User: The target is acyl-CoA thioesterase from Legionellaceae.

Target sequence: MLVNKFLATESAATFRVYVEDTDLMGIVYHSNYLYFFERARTEMFRNAGLSLTMMAKHGTHFAIHEVQLKYHAPARLDDLLTIKTSCENIRASTLVFNQFIHNESGNLLCEAIVRVVCVNNELKPKRLPKEFIGGN

Starting antibody Fv, numbered sequentially along each chain: VH: QITLKESGPTLVKPTQTLTLTCTFSGFSLDTSGIRVSWIRQPPGKALEWLALIRWLGQKHNNPSLKSRLTVTKDTSKNQVVLTMTNMDPVDTATYYCARLNFVTDKMYWGQGTLVTVSS VL: DIQMTQSPSSLSTSVGDRVTITCRASQGISRLLAWYQQKPGKAPKLLIYEASNRQSGVASRFSGSGSGTDFTFTISSLQPEDVATYFCQQRSQPPRTFGQGTKLEIK

Model: All structures and outcomes here are computed predictions, with no experiment to confirm them.

User: What does heavy-chain His60Phe do?

Model: His60, in CDR-H2, has no consistent target contact. The swap is predicted to be neutral and is not kept. Phenylalanine meets target Leu7 and Ala8, but heavy-chain Arg54 and Trp55 lose packing against target Glu88 and Asn98, perhaps cancelling the gain.

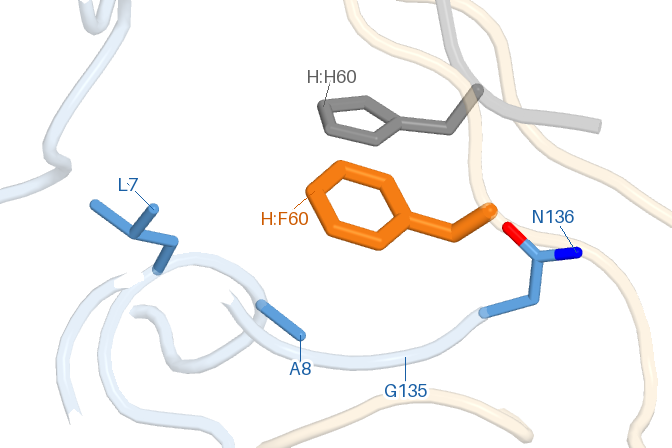
Heavy-chain His60Phe, with the old side chain gray, the new one orange, and target residues including Leu7 and Ala8 blue. Each close-up shows one of several predicted models, with close polar atoms joined by dashes; the text goes by what most predictions agree on, which may be fewer bonds.

User: And heavy-chain Phe102Glu?

Model: This CDR-H3 ring lies against target Glu10, Lys84, Thr85, Ser86 and Phe100, while its backbone hydrogen-bonds to Lys84. The variant is predicted to bind far worse. It cannot be placed reliably on the target, suggesting that a small, charged group cannot replace the ring's broad packing.

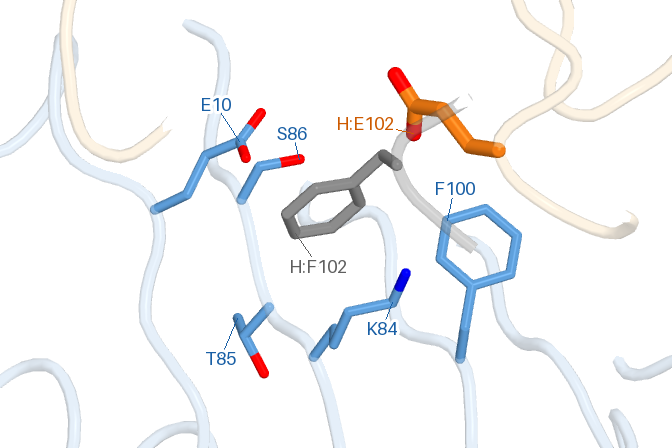
Heavy-chain Phe102Glu with target Glu10, Lys84, Thr85, Ser86 and Phe100.

User: What about heavy-chain Val103Glu?

Model: Val103 rests on target Phe100 and Leu108. The modelled interaction gets stronger, making this variant the incumbent. Glutamate keeps that packing and adds backbone and side-chain hydrogen bonds to target His102, a likely source of the gain. Heavy-chain Gly33 also bonds to target Asn98, and heavy-chain Trp55 reaches target Val96 and Ile113.

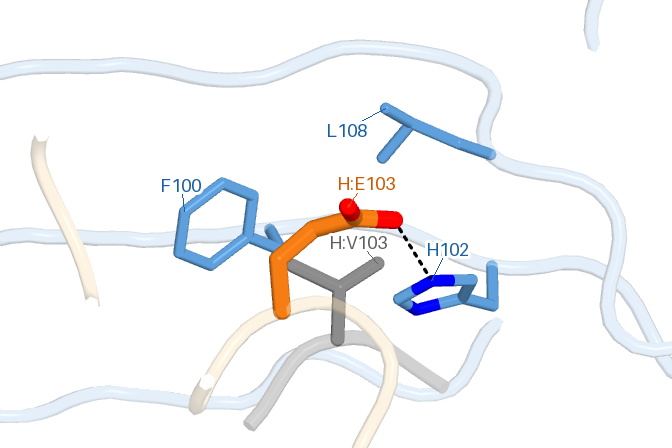
Heavy-chain Val103Glu with target Phe100, His102 and Leu108.

User: How does heavy-chain His60Phe fare on this incumbent?

Model: Here His60 only grazes target Ala8. The swap is predicted to be beneficial and is kept. Phenylalanine settles against Ala8, and heavy-chain Trp55 gains a hydrogen bond to target Glu88. The nonpolar contact apparently pays off when neighboring contacts survive.

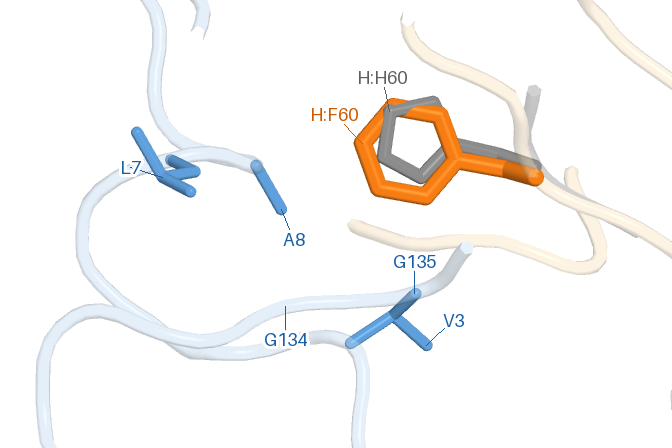
Heavy-chain His60Phe with target Val3, Leu7 and Ala8.

User: What happens with heavy-chain Leu56Lys?

Model: Leu56, in CDR-H2, nestles against target Glu88, Ile90 and Val96, with a backbone hydrogen bond to Glu88. The variant is inferior by the score. The pose shifts, lysine merely brushes Glu88, and heavy-chain Gly33 and Trp55 lose contacts. An opposite charge near Glu88 seems a poor trade for hydrophobic packing.

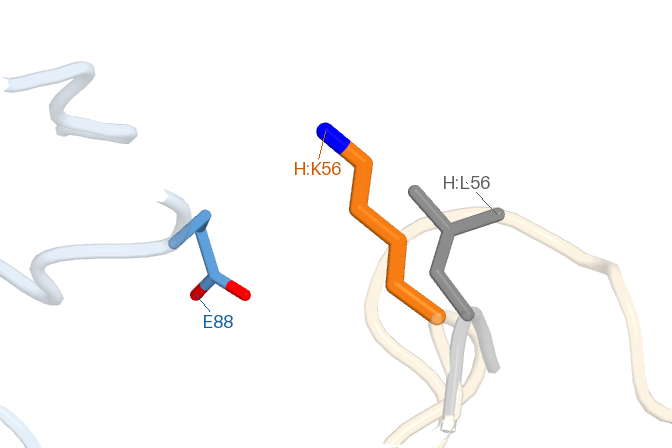
Heavy-chain Leu56Lys with target Glu88, the old binder laid onto the new pose.

User: And heavy-chain Ser32Pro/light-chain Ser92Leu together?

Model: Ser32 skims target Asn98, Phe100, Glu111 and Ile113, while Ser92 has no stable contact in the incumbent. The pair is computed to be favorable, and both carry forward. Proline leans on target Ile113 and leucine on target Thr9. Added nonpolar contact may explain the gain, but neither swap can be credited alone.

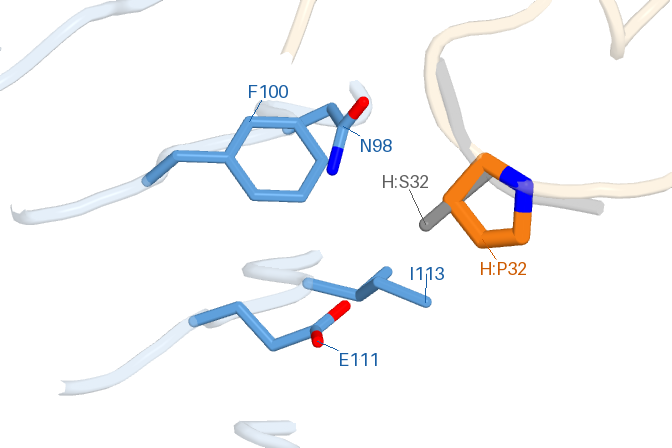
Heavy-chain Ser32Pro with target Asn98, Phe100, Glu111 and Ile113.

User: What does light-chain Pro94Val do?

Model: Pro94, in CDR-L3, touches target Ala8. This variant is superior by the score and becomes the incumbent. Valine keeps that contact, and light-chain Arg96 gains a hydrogen bond to the Ala8 backbone, although light-chain Leu92 leaves target Thr9. Removing proline's constraint may let the loop settle better.

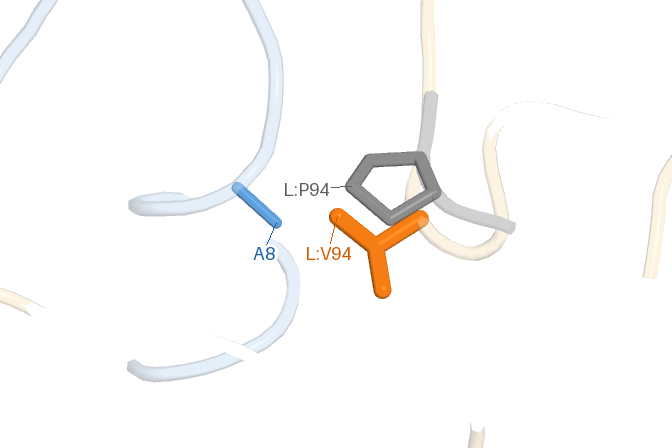
Light-chain Pro94Val with target Ala8.

User: How about heavy-chain Asn101Asp?

Model: Asn101, in CDR-H3, makes no lasting target contact. The swap is predicted to be deleterious. Aspartate makes none either, so the contacts do not explain the result.

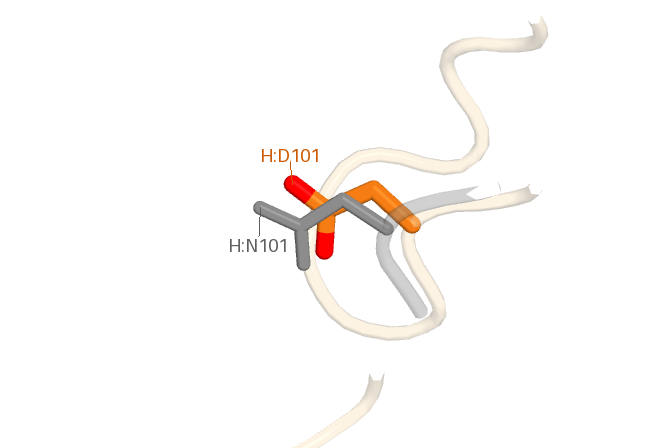
Heavy-chain Asn101Asp, with no target residue close enough to draw.

User: And light-chain Arg31Ile?

Model: Arg31, in CDR-L1, has no regular partner on the target. The modelled interaction gets weaker. Isoleucine also lacks a partner, leaving the cause unclear.

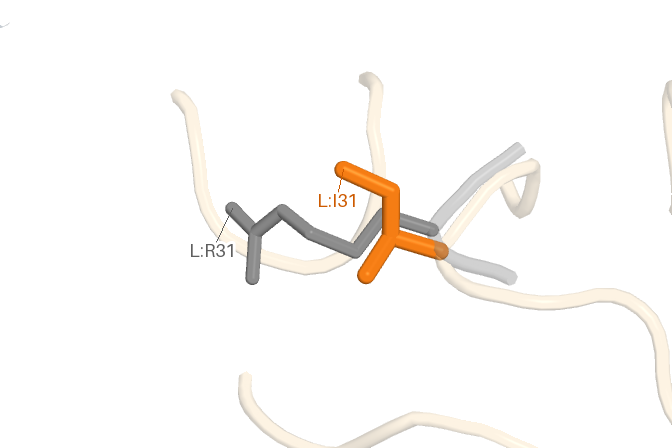
Light-chain Arg31Ile, with no target residue near enough to show.

User: What comes of heavy-chain Leu56Ser?

Model: Leu56 still contacts target Glu88, Ile90 and Val96. The variant is predicted to bind far worse. Serine touches and hydrogen-bonds to Glu88 but loses both hydrophobic partners, and heavy-chain Pro32, Gly33 and Arg35 lose contacts too. It is probably too small and polar for this patch.

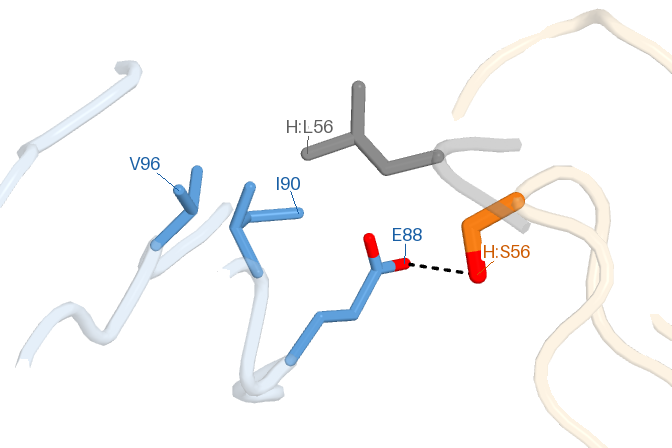
Heavy-chain Leu56Ser with target Glu88, Ile90 and Val96.

User: What about heavy-chain Glu103Arg?

Model: Glu103 lies on target Phe100 and Leu108 and hydrogen-bonds to His102. The swap is computed to be unfavorable. Arginine keeps the packing and backbone bond and adds a salt bridge to target Glu111. However, the side-chain bond to His102 disappears, as does heavy-chain Arg35's bond to target Ser86, and these losses may outweigh the bridge.

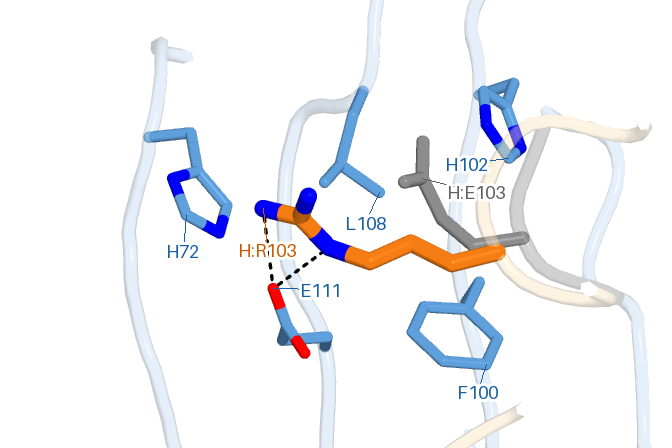
Heavy-chain Glu103Arg with target Phe100, His102, Leu108 and Glu111.

User: And light-chain Leu92Gln?

Model: Leu92 forms a backbone-to-backbone hydrogen bond with target Glu10. By the score, the variant is inferior. Glutamine retains that bond, so the contacts offer no explanation.

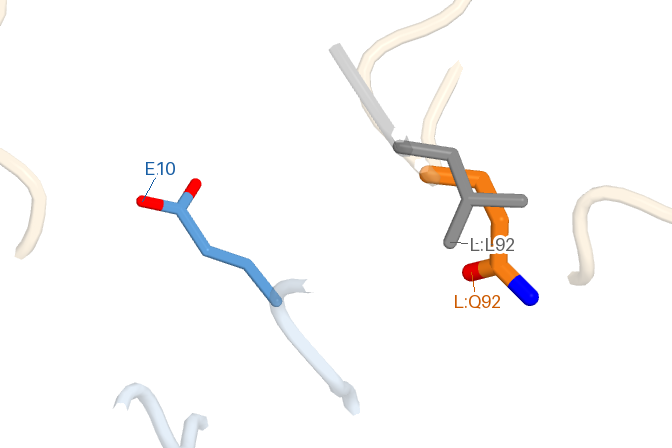
Light-chain Leu92Gln with target Glu10.

User: How does heavy-chain Leu56Ile fare?

Model: Leucine spans target Glu88, Ile90 and Val96, its backbone bonded to Glu88. The modelled interaction gets much weaker. Isoleucine still touches Glu88 and Val96 but loses Ile90 and the backbone bond, while heavy-chain Gln58 and Pro32 also lose contacts. Shape likely matters as well as hydrophobicity, since isoleucine branches closer to the backbone.

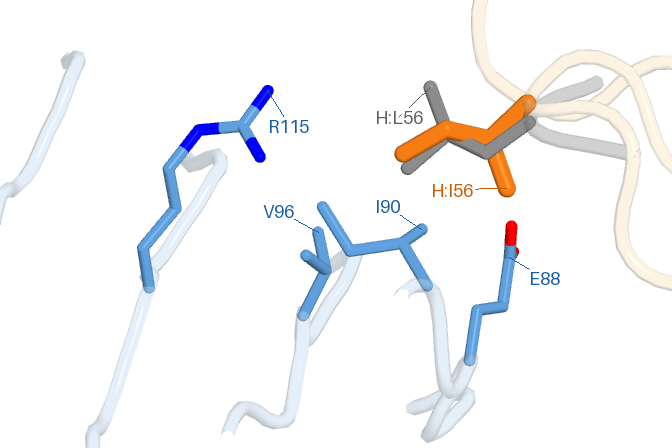
Heavy-chain Leu56Ile with target Glu88, Ile90, Val96 and Arg115.

User: What does heavy-chain Gly57Ala do?

Model: Gly57 makes only glancing contact with target Glu88. The swap is predicted to be neutral, so the incumbent stays. Alanine is equally peripheral, and its methyl group seems to add little. The salt bridge from light-chain Glu50 to target Lys84 is lost without evident cost.

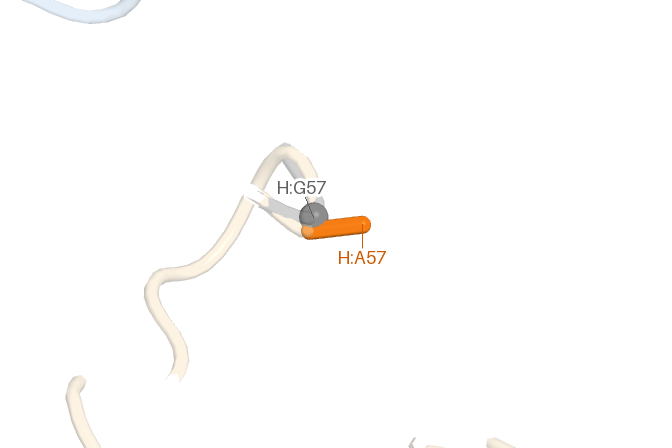
Heavy-chain Gly57Ala, with no target residue close enough to draw.

User: And heavy-chain Arg35Glu?

Model: Arg35, in CDR-H1, forms a salt bridge with target Glu10 and a hydrogen bond to Ser86. The swap is computed to be strongly unfavorable. Glutamate puts a negative charge beside Glu10, probably turning attraction into repulsion. Hydrogen bonds to target Asn98, Cys87 and Ala8 also vanish, despite some new packing elsewhere.

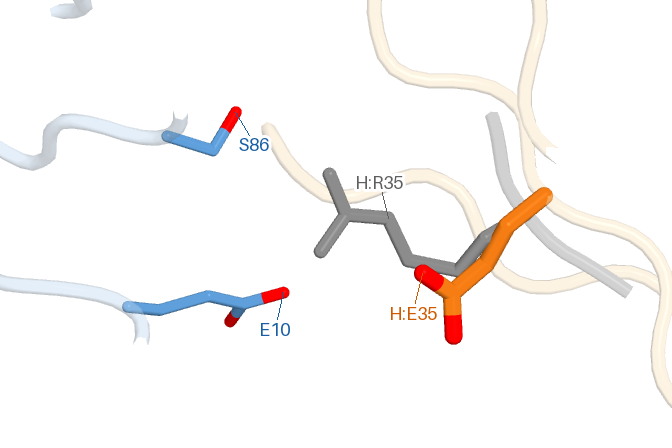
Heavy-chain Arg35Glu with target Glu10 and Ser86.

User: What about light-chain Arg96Leu?

Model: Arg96 pairs with target Glu10 and hydrogen-bonds to the Ala8 backbone. The variant is predicted to bind about equally well and is not kept. Leucine has no persistent contact, and light-chain Val94 leaves Ala8. New contacts may compensate: light-chain Asp1 forms a salt bridge with target Lys5, light-chain Leu92 meets target Thr9, and heavy-chain Glu103 presses against target His102.

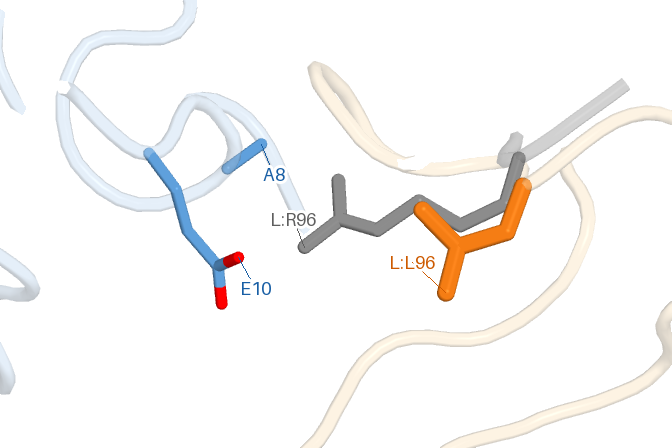
Light-chain Arg96Leu with target Ala8 and Glu10.

User: Which design is best overall?

Model: It combines heavy-chain Ser32Pro/His60Phe/Val103Glu with light-chain Ser92Leu/Pro94Val. It is predicted to bind far better than the start, with a confidently modelled interface.

Its sequence is: VH: QITLKESGPTLVKPTQTLTLTCTFSGFSLDTPGIRVSWIRQPPGKALEWLALIRWLGQKFNNPSLKSRLTVTKDTSKNQVVLTMTNMDPVDTATYYCARLNFETDKMYWGQGTLVTVSS VL: DIQMTQSPSSLSTSVGDRVTITCRASQGISRLLAWYQQKPGKAPKLLIYEASNRQSGVASRFSGSGSGTDFTFTISSLQPEDVATYFCQQRLQVPRTFGQGTKLEIK

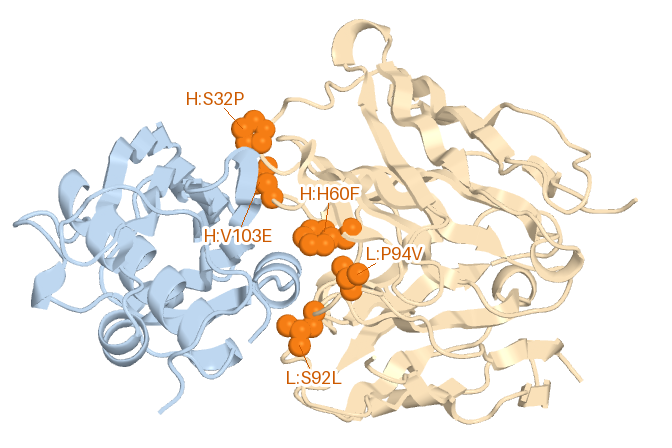
The final complex, target pale blue and binder pale orange, with side chains that differ from the start as orange spheres.

User: What does this target want from a binder?

Model: The predictions favor an interface anchored by the heavy chain: aromatic Phe102 across the target strand at Lys84 to Ser86, leucine specifically at 56 against target Ile90 and Val96, and positive Arg35 beside target Glu10. They also favor heavy-chain Glu103 bonding to target His102, and nonpolar heavy-chain Phe60 and light-chain Val94 around target Ala8, though Phe60's benefit depends on context. Heavy-chain Pro32 and light-chain Leu92 are favored as a pair, while light-chain Arg96 appears replaceable.

The predictions disfavor acidic residues at heavy-chain 35 and 102, arginine at heavy-chain 103, glutamine at light-chain 92, and even a conservative replacement of heavy-chain Leu56. They also favor retaining heavy-chain Asn101 and light-chain Arg31, so a residue without target contacts is not necessarily free to change.